The target is thioredoxin from Bacillaceae.

Target sequence: MIEINSDNARFLFQKKDYHIVFVNSPFCGTCKVARRMLDYIEDTLEKEKFYELNATLAPDLMQEYKIQSVPCLIVFKDGEPVERMYTFHSVPYVLKEMGPYLI

Starting nanobody binder, numbered sequentially along its chain: QVQLVESGGGLVQPGGSLRLSCVASGFTFSSYPELRVGWFRQAPGKEREGLSLINANGGGTTSYSDSVKGRFTISRDNAKNTVYLQMNSLKPEDTAVYYCVALIQEPDGLYFYWGQGTQVTVSS

Modelled complex:
């Protein structure tokens, strides 16, 4: 995954392409399982597809985009969130929900 | 509703001391054994910086960021639903808005609750 922070994240979000952001925290027990699923997807695709944002360091972004909790996947295009998910049931589930944005 | 209210900020000279308090309402510290509560700060134009977190049950190690280690002490009083930050040997670079935070782990995710912030200004 490619790490981003609150300073460069807003620049990324303004780009025209889809950008899939994994929002997590080092204090989040449930985030570890979710991260392992996303790492498996990137290994399978042989490409980094996800950006990673530490929510603990980005409270203004959490508030601006109404991100309620972590872990969260959120998809940006043209400065706007177009998709989000909080539930990481399985790798097949994540692939089904995020498939359109992984191309 | 969960609320965190900071107090104790203000203007202080270099080398001085302040004690910040954060009172929680809408939940009790003792009801959440995995609760983490503590302090972050944000200086103008900078990212929010983690200073210290403490477990509500009193277990585990309290850690400090290198920038404040040895000068700042976190503590709590579960009976008062309050966490404290004792700040000693204050420097101009400690000037920031200081935020209280509660990190509540639920089965579906980690939830963040922030206070409104209290300004600390260290200047001659």
């Amino acid at each position: 995954m490619i790490e981003i922070n609150s300073d460069n994240a807003r620049f990324l979000f303004q780009k025209k392409d889809y950008h899939i952001v994994f929002v997590n925290s080092p204090f989040c027990g449930t985030c570890k399982v979710a991260r392992r699923m996303l790492d498996y997807i990137e290994d399978t695709l042989e490409k980094e597809k996800f950006y990673e944002l530490n929510a603990t360091l980005a409270p203004d972004l959490m508030q601006e985009y109404k991100i309620q909790s972590v872990p969260c996947l959120i998809v940006f295009k043209d400065g706007e969130p177009v998709e989000r998910m909080y539930t990481f049931h399985s790798v097949p589930y994540v692939l089904k929900e995020m498939g359109p944005y992984l191309i | 509703q969960v609320q965190l209210v900071e107090s104790g900020g203000g203007l202080v000279q270099p080398g001085g001391s302040l004690r910040l308090s954060c009172v929680a309402s809408g939940f009790t510290f003792s009801s959440y054994p995995e609760l983490r509560v503590g302090w972050f700060r944000q200086a103008p134009g900078k990212e929010r910086e983690g200073l210290s977190l403490i477990n509500a049950n009193g277990g585990g190690t309290t850690s400090y960021s290198d920038s404040v280690k040895g000068r700042f002490t976190i503590s709590r009083d579960n009976a008062k639903n309050t966490v404290y930050l004792q700040m000693n040997s204050l420097k101009p670079e400690d000037t920031a808005v200081y935020y209280c935070v509660a990190l509540i782990q639920e089965p579906d995710g980690l939830y963040f609750y922030w206070g409104q912030g209290t300004q600390v200004t260290v200047s001659s």

All structures and binding effects here are computed predictions, not experimental measurements.

## Mutant 1

Does F to S at position 112 make the nanobody a stronger binder, a weaker one, or neither?

A weaker one, by prediction. A small hydroxyl side chain replaces an aromatic ring in the CDR3 loop. Neither version docks reliably, so contacts cannot explain the decline. The starting design remains the template.

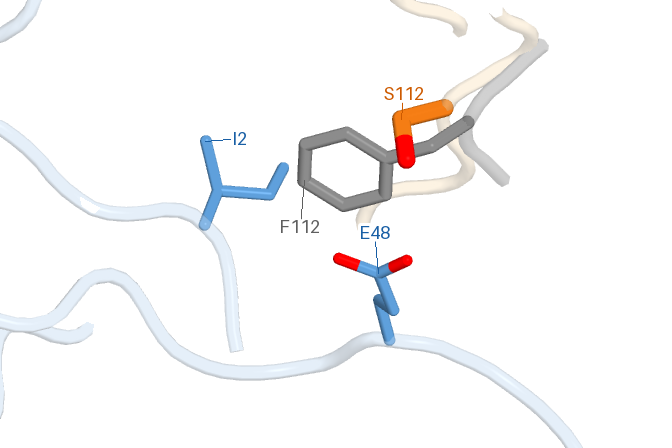
F to S at position 112, binders superimposed, with the old side chain gray, the new one orange, and target I2 and E48 blue. Here and below, any dashes link polar atoms that lie close in one sampled model; the text follows the consensus of the predictions, so the two can differ.

## Mutant 2

How does R to A at binder position 36 affect affinity?

Predicted affinity decreases. CDR1 gives up a long, positively charged side chain, but with both placements uncertain, no particular lost contact can be blamed.

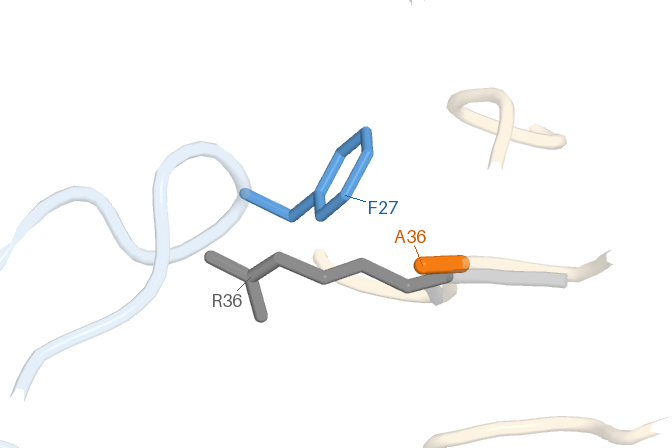
R to A at position 36, binders superimposed, with target F27.

## Mutant 3

Would skipping G to T at binder position 109 mean missing a better binder?

No, predicted binding declines. Threonine allows less backbone freedom than glycine, though without a dependable complex for either version, its effect on CDR3 is unclear.

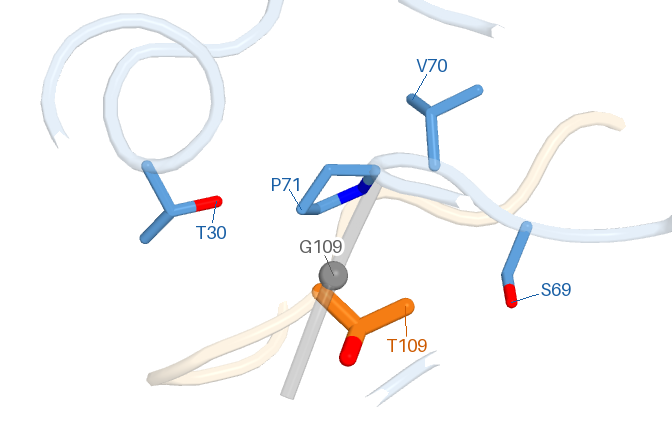
G to T at position 109, with target T30, S69, V70 and P71.

## Mutant 4

Do L to W at position 53 and L to V at position 103 enhance the nanobody's binding?

No, they reduce predicted binding. CDR2 gains bulk while CDR3 loses some. Neither design has a settled placement, and the two effects cannot be separated.

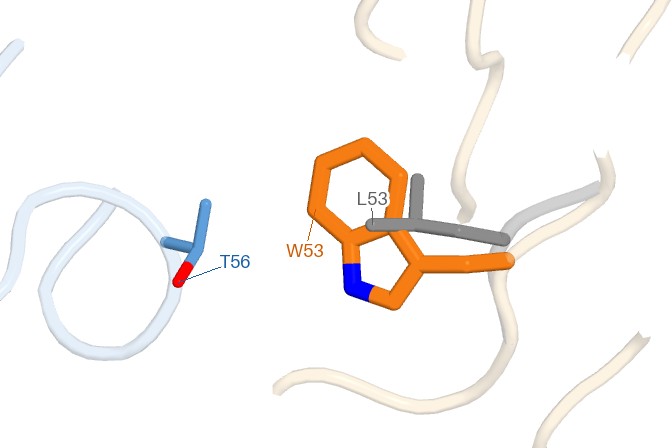
L to W at position 53, binders superimposed, with target T56.

## Mutant 5

In short, what is expected from Y to S at position 111 with F to T at position 112 in the binder?

The pair is expected to diminish binding. Two neighboring CDR3 aromatics become small and polar, but docking is too uncertain on both sides to explain the result. The template is still the starting design.

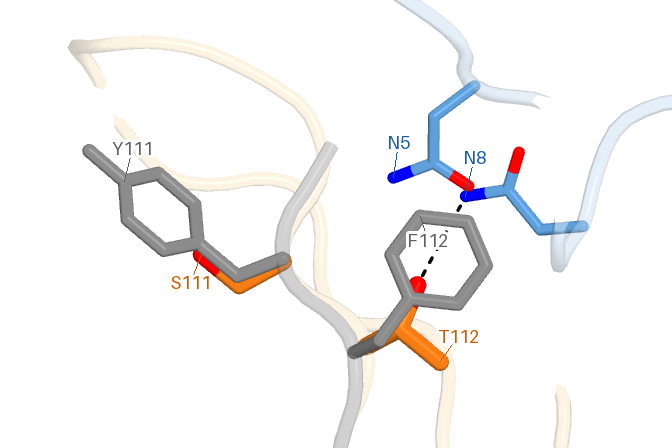
Y to S at position 111 and F to T at position 112, binders superimposed, with target N5 and N8.

## Mutant 6

Should you expect L to Q at binder position 110 to boost binding?

Yes, a boost is predicted, and this mutant becomes the template. With leucine there is no reliable complex. Binder Q110 now hydrogen-bonds to target S25 and the backbone of target F27, rests against target C28, and forms a backbone-to-backbone hydrogen bond with target V70. Its amide probably anchors CDR3 through polar bonds that leucine's side chain cannot make.

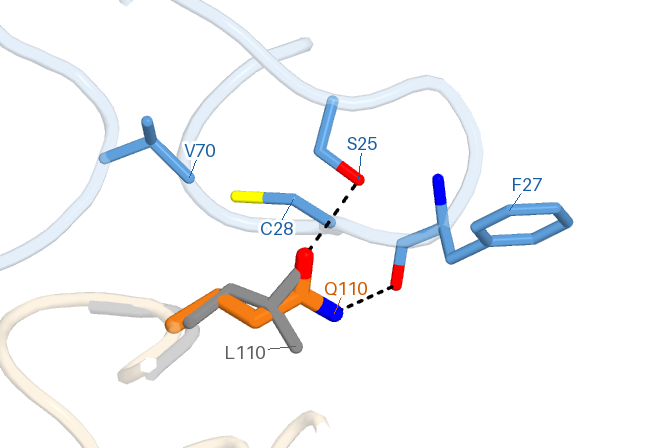
L to Q at position 110, with target S25, F27, C28 and V70.

## Mutant 7

Where does Q to N at binder position 110 belong: stronger, weaker or unchanged?

Much weaker, as modelled. Asparagine keeps the amide but is one carbon shorter, and the complex is no longer well defined. It probably cannot reach both target S25 and the target F27 backbone as glutamine does.

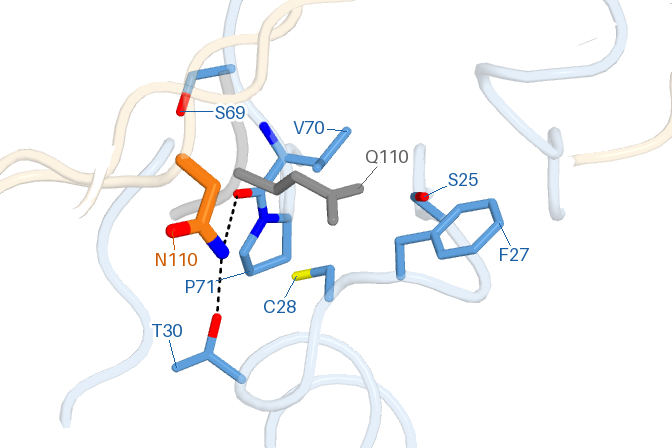
Q to N at position 110, with target S25, F27, C28 and V70.

## Mutant 8

What happens to affinity with R to K at position 36 and F to Y at position 112 in the binder?

Computed affinity falls sharply, and docking becomes unreliable. In the template, binder R36 lies against target F27, and binder F112 against target A55, T56 and V70. Lysine lacks arginine's flat end group, while tyrosine adds a hydroxyl at a largely nonpolar patch. Either could be responsible.

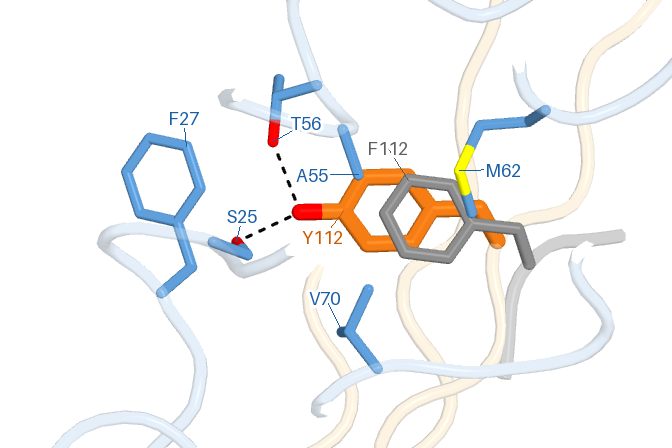
F to Y at position 112, with target F27, A55, T56 and V70.

## Mutant 9

If F to D at binder position 112 were left out, would a better binder be overlooked?

No, predicted binding drops steeply, leaving no trustworthy placement. A short, charged side chain replaces the ring that meets target A55, T56 and V70. Burying a carboxylate among their methyl groups is likely to be costly.

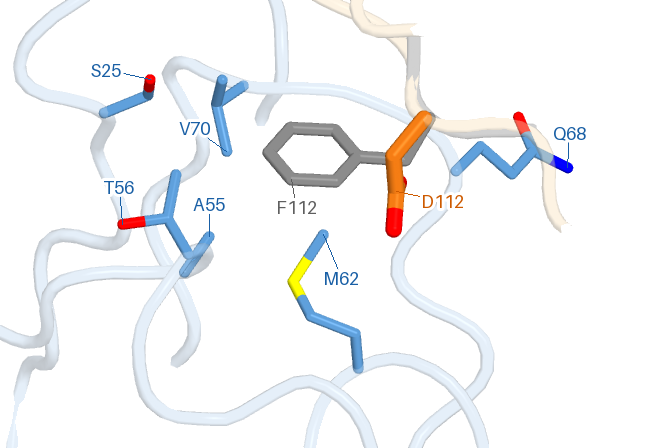
F to D at position 112, overlaid on the template's pose, with target A55, T56 and V70.

## Mutant 10

With binder Q110 present, do Y to S at position 111 and F to T at position 112 enhance binding?

No, they greatly reduce predicted binding, and the binder's position becomes uncertain. The template's Y111 leans on target Q68 and S69, and its F112 on target A55, T56 and V70. The smaller polar residues probably sacrifice that packing, though each one's share is unknown.

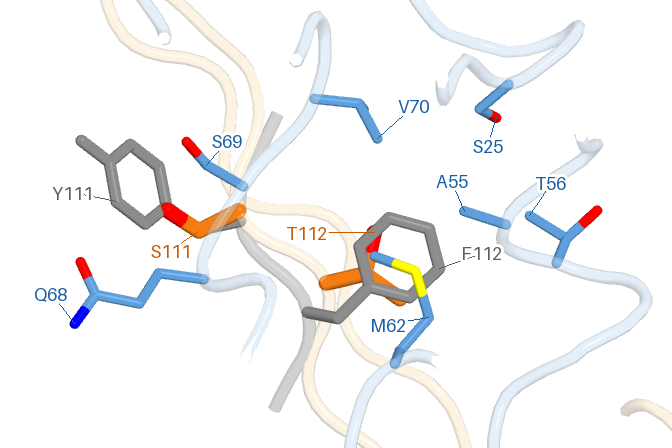
Y to S at position 111 and F to T at position 112, with target A55, T56, Q68, S69 and V70.

## Mutant 11

Briefly, what is the expected effect of Q to Y at binder position 110?

It is expected to diminish binding greatly, and no convincing complex emerges. Tyrosine can form hydrogen bonds, but its rigid ring probably cannot reproduce glutamine's fit against target S25, F27 and C28.

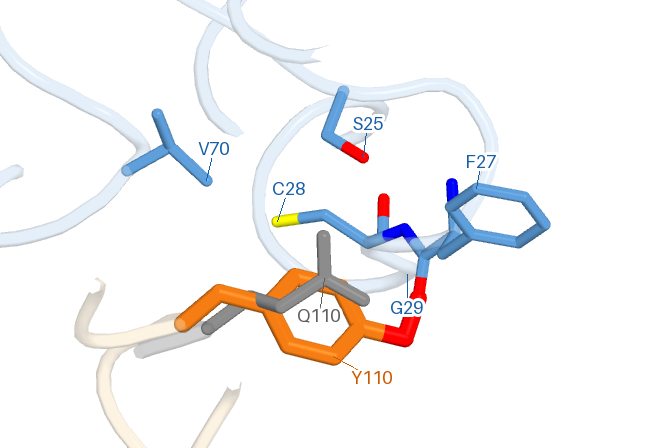
Q to Y at position 110, with target S25, F27, C28 and V70.

## Mutant 12

Is L to Y at binder position 103 likely to boost binding?

No, expect a large decline. Binder L103 sits against target F27, whereas the tyrosine mutant cannot be placed with confidence. A bigger ring with a polar tip may crowd this hydrophobic contact.

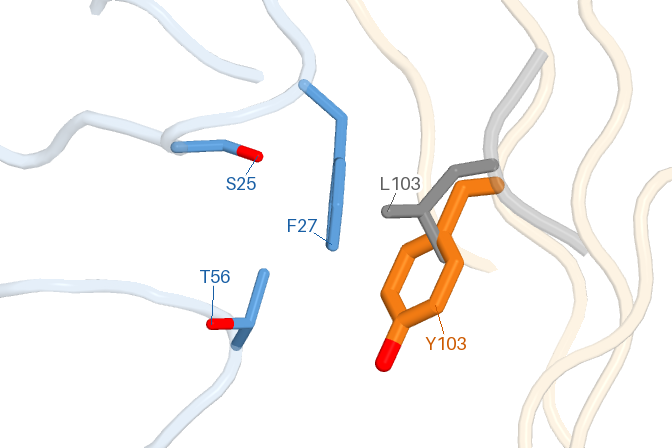
L to Y at position 103, with target S25, F27 and T56.

## Mutant 13

How would you classify F to I at binder position 112: stronger, weaker or unchanged?

Much stronger, by prediction, so I112 joins Q110 in the template. Isoleucine only grazes target A55, T56 and V70, where phenylalanine packs closely, and binder R36 stops packing against target F27. These lighter contacts do not explain the gain. Possibly a compact, branched, nonpolar residue lets the loop settle better.

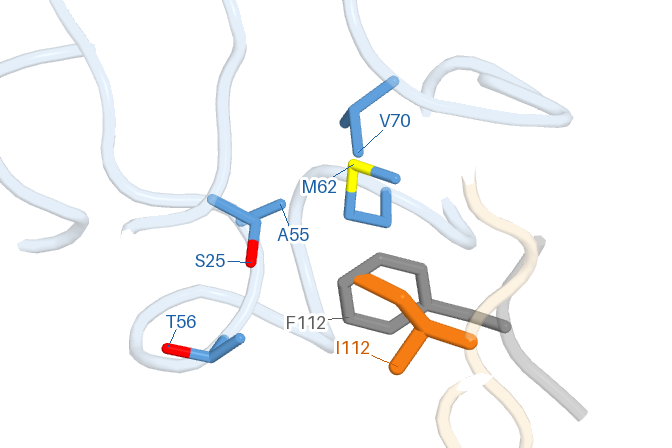
F to I at position 112, with target A55, T56 and V70.

## Mutant 14

What do Y to I at position 111 and I to M at position 112 do to the binder's affinity?

Modelled affinity decreases. Binder Y111 rests on target S69, while I111 merely brushes target Q68 and S69. Binder M112 restores close contact with target A55, T56 and V70, and binder F40 gains contact with target F27. Losing the tyrosine may outweigh this added packing, or methionine may suit the loop less well.

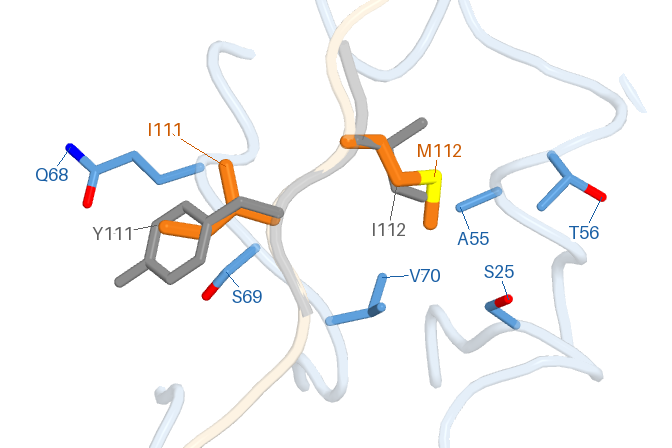
Y to I at position 111 and I to M at position 112, with target A55, T56, Q68, S69 and V70.

## Mutant 15

Would omitting the nanobody with L to I at position 53 and L to K at position 103 cost you a better binder?

No, computed binding declines severely, and the docking loses definition. Both template leucines press on target F27. Lysine brings a charge beside that ring and isoleucine shifts a branch point, so either might disturb the hydrophobic fit.

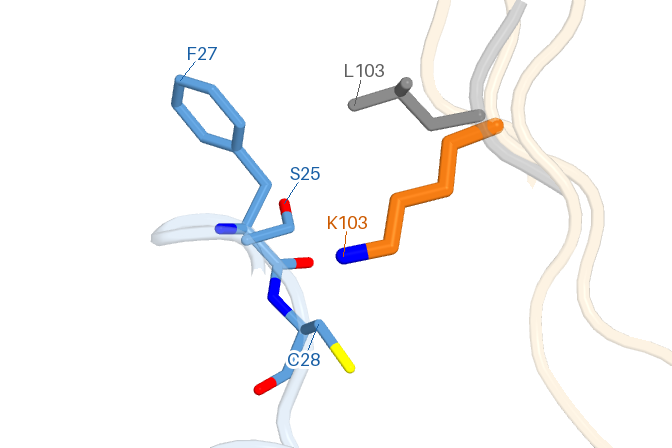
L to K at position 103, overlaid on the template's pose, with target S25, F27 and C28.

## Mutant 16

Do A to T at position 56 and G to T at position 58 enhance the nanobody's binding?

Yes, they enhance predicted binding, and both enter the template. Neither CDR2 position touches the target consistently, before or after, so contacts offer no explanation. The threonines might steady the loop, but neither can be credited alone.

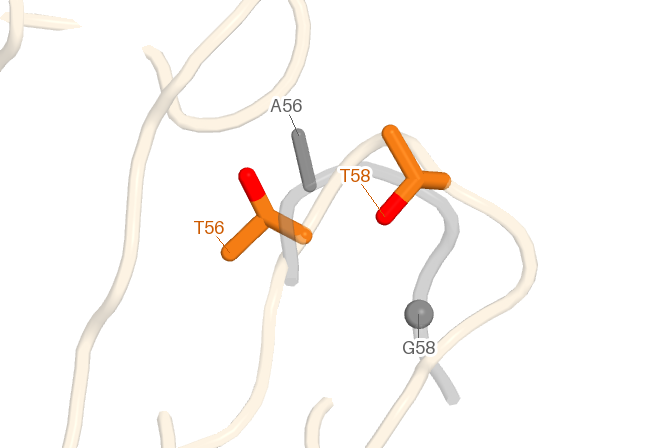
A to T at position 56 and G to T at position 58, with no target residue near enough to draw.

## Mutant 17

What should L to M at binder position 103 do?

It is expected to have essentially no effect, and the template keeps L103. Both residues lie against target F27, suggesting that a nonpolar chain of similar size serves about equally well.

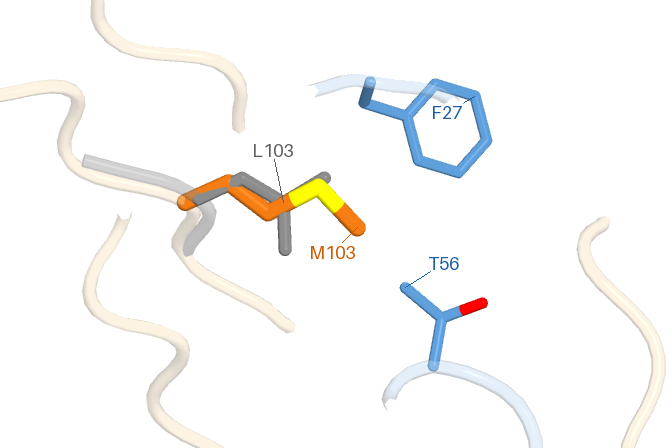
L to M at position 103, with target F27 and T56.

## Mutant 18

Should you anticipate a boost from Q to V at binder position 110?

No, a steep decline is predicted. Valine keeps the packing with target C28 and V70 and the backbone bond to V70, but loses the hydrogen bonds to target S25 and F27. Binder Q105 also loses its bond to target T30. New packing of binder T62 on target F27 and binder I112 on target V70 does not compensate, suggesting that glutamine's polar bonds are central.

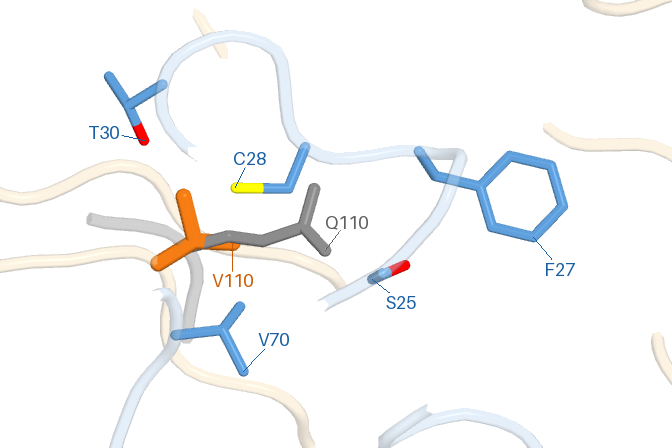
Q to V at position 110, with target S25, F27, C28, T30 and V70.

## Mutant 19

Which describes G to A at binder position 109: stronger, weaker or unchanged?

About unchanged, as predicted, so the template keeps G109. Glycine skims target T30, V70 and P71, and alanine skims target T30, S69 and V70. An added methyl seems tolerated without contributing useful packing.

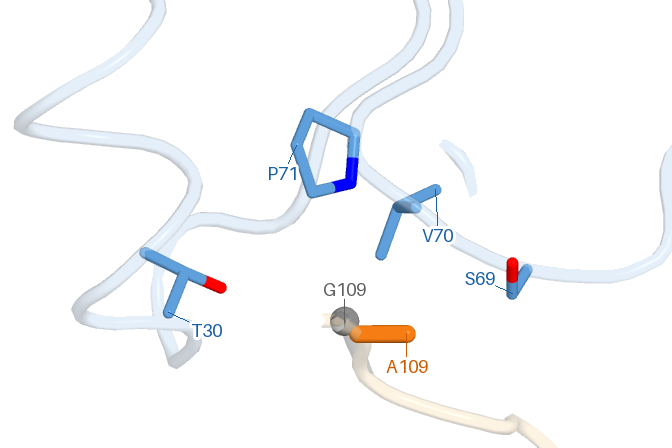
G to A at position 109, with target T30, S69, V70 and P71.

## What the predictions favor

The best design is mutant 16: QVQLVESGGGLVQPGGSLRLSCVASGFTFSSYPELRVGWFRQAPGKEREGLSLINTNTGGTTSYSDSVKGRFTISRDNAKNTVYLQMNSLKPEDTAVYYCVALIQEPDGQYIYWGQGTQVTVSS

It carries A to T at position 56, G to T at position 58, L to Q at position 110 and F to I at position 112. It is predicted to bind far better than the start, with moderate confidence in the modelled interface.

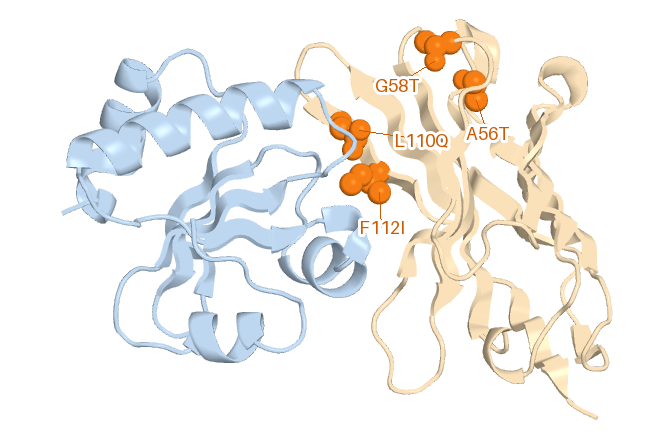
The final complex, target pale blue and binder pale orange, with side chains that differ from the start as orange spheres.

The predictions favor glutamine at binder position 110, apparently because its amide reaches target S25 and the F27 backbone while its own backbone pairs with target V70. Leucine, asparagine, tyrosine and valine all fare worse.

Around target F27, they favor medium nonpolar side chains: binder L53, and leucine or methionine at 103. At binder position 112, isoleucine beats phenylalanine despite lighter contact. Binder Y111, against target S69, is worth retaining, although it is only changed in pairs. A small residue suits binder position 109, and the CDR2 threonines help as a pair without steady contact.

In support, binder R36 hydrogen-bonds to the target F27 backbone, and binder Q105 to target T30. In the binder's framework, F40 and W114 meet target T56, while R48 and W114 meet target P59. Binder E47 lies near the like charge of target D7, an untested possible liability.

The predictions argue against replacing binder Q110, putting aspartate at 112 or tyrosine at 103, making both 111 and 112 small and polar, and assuming that more packing means a better design.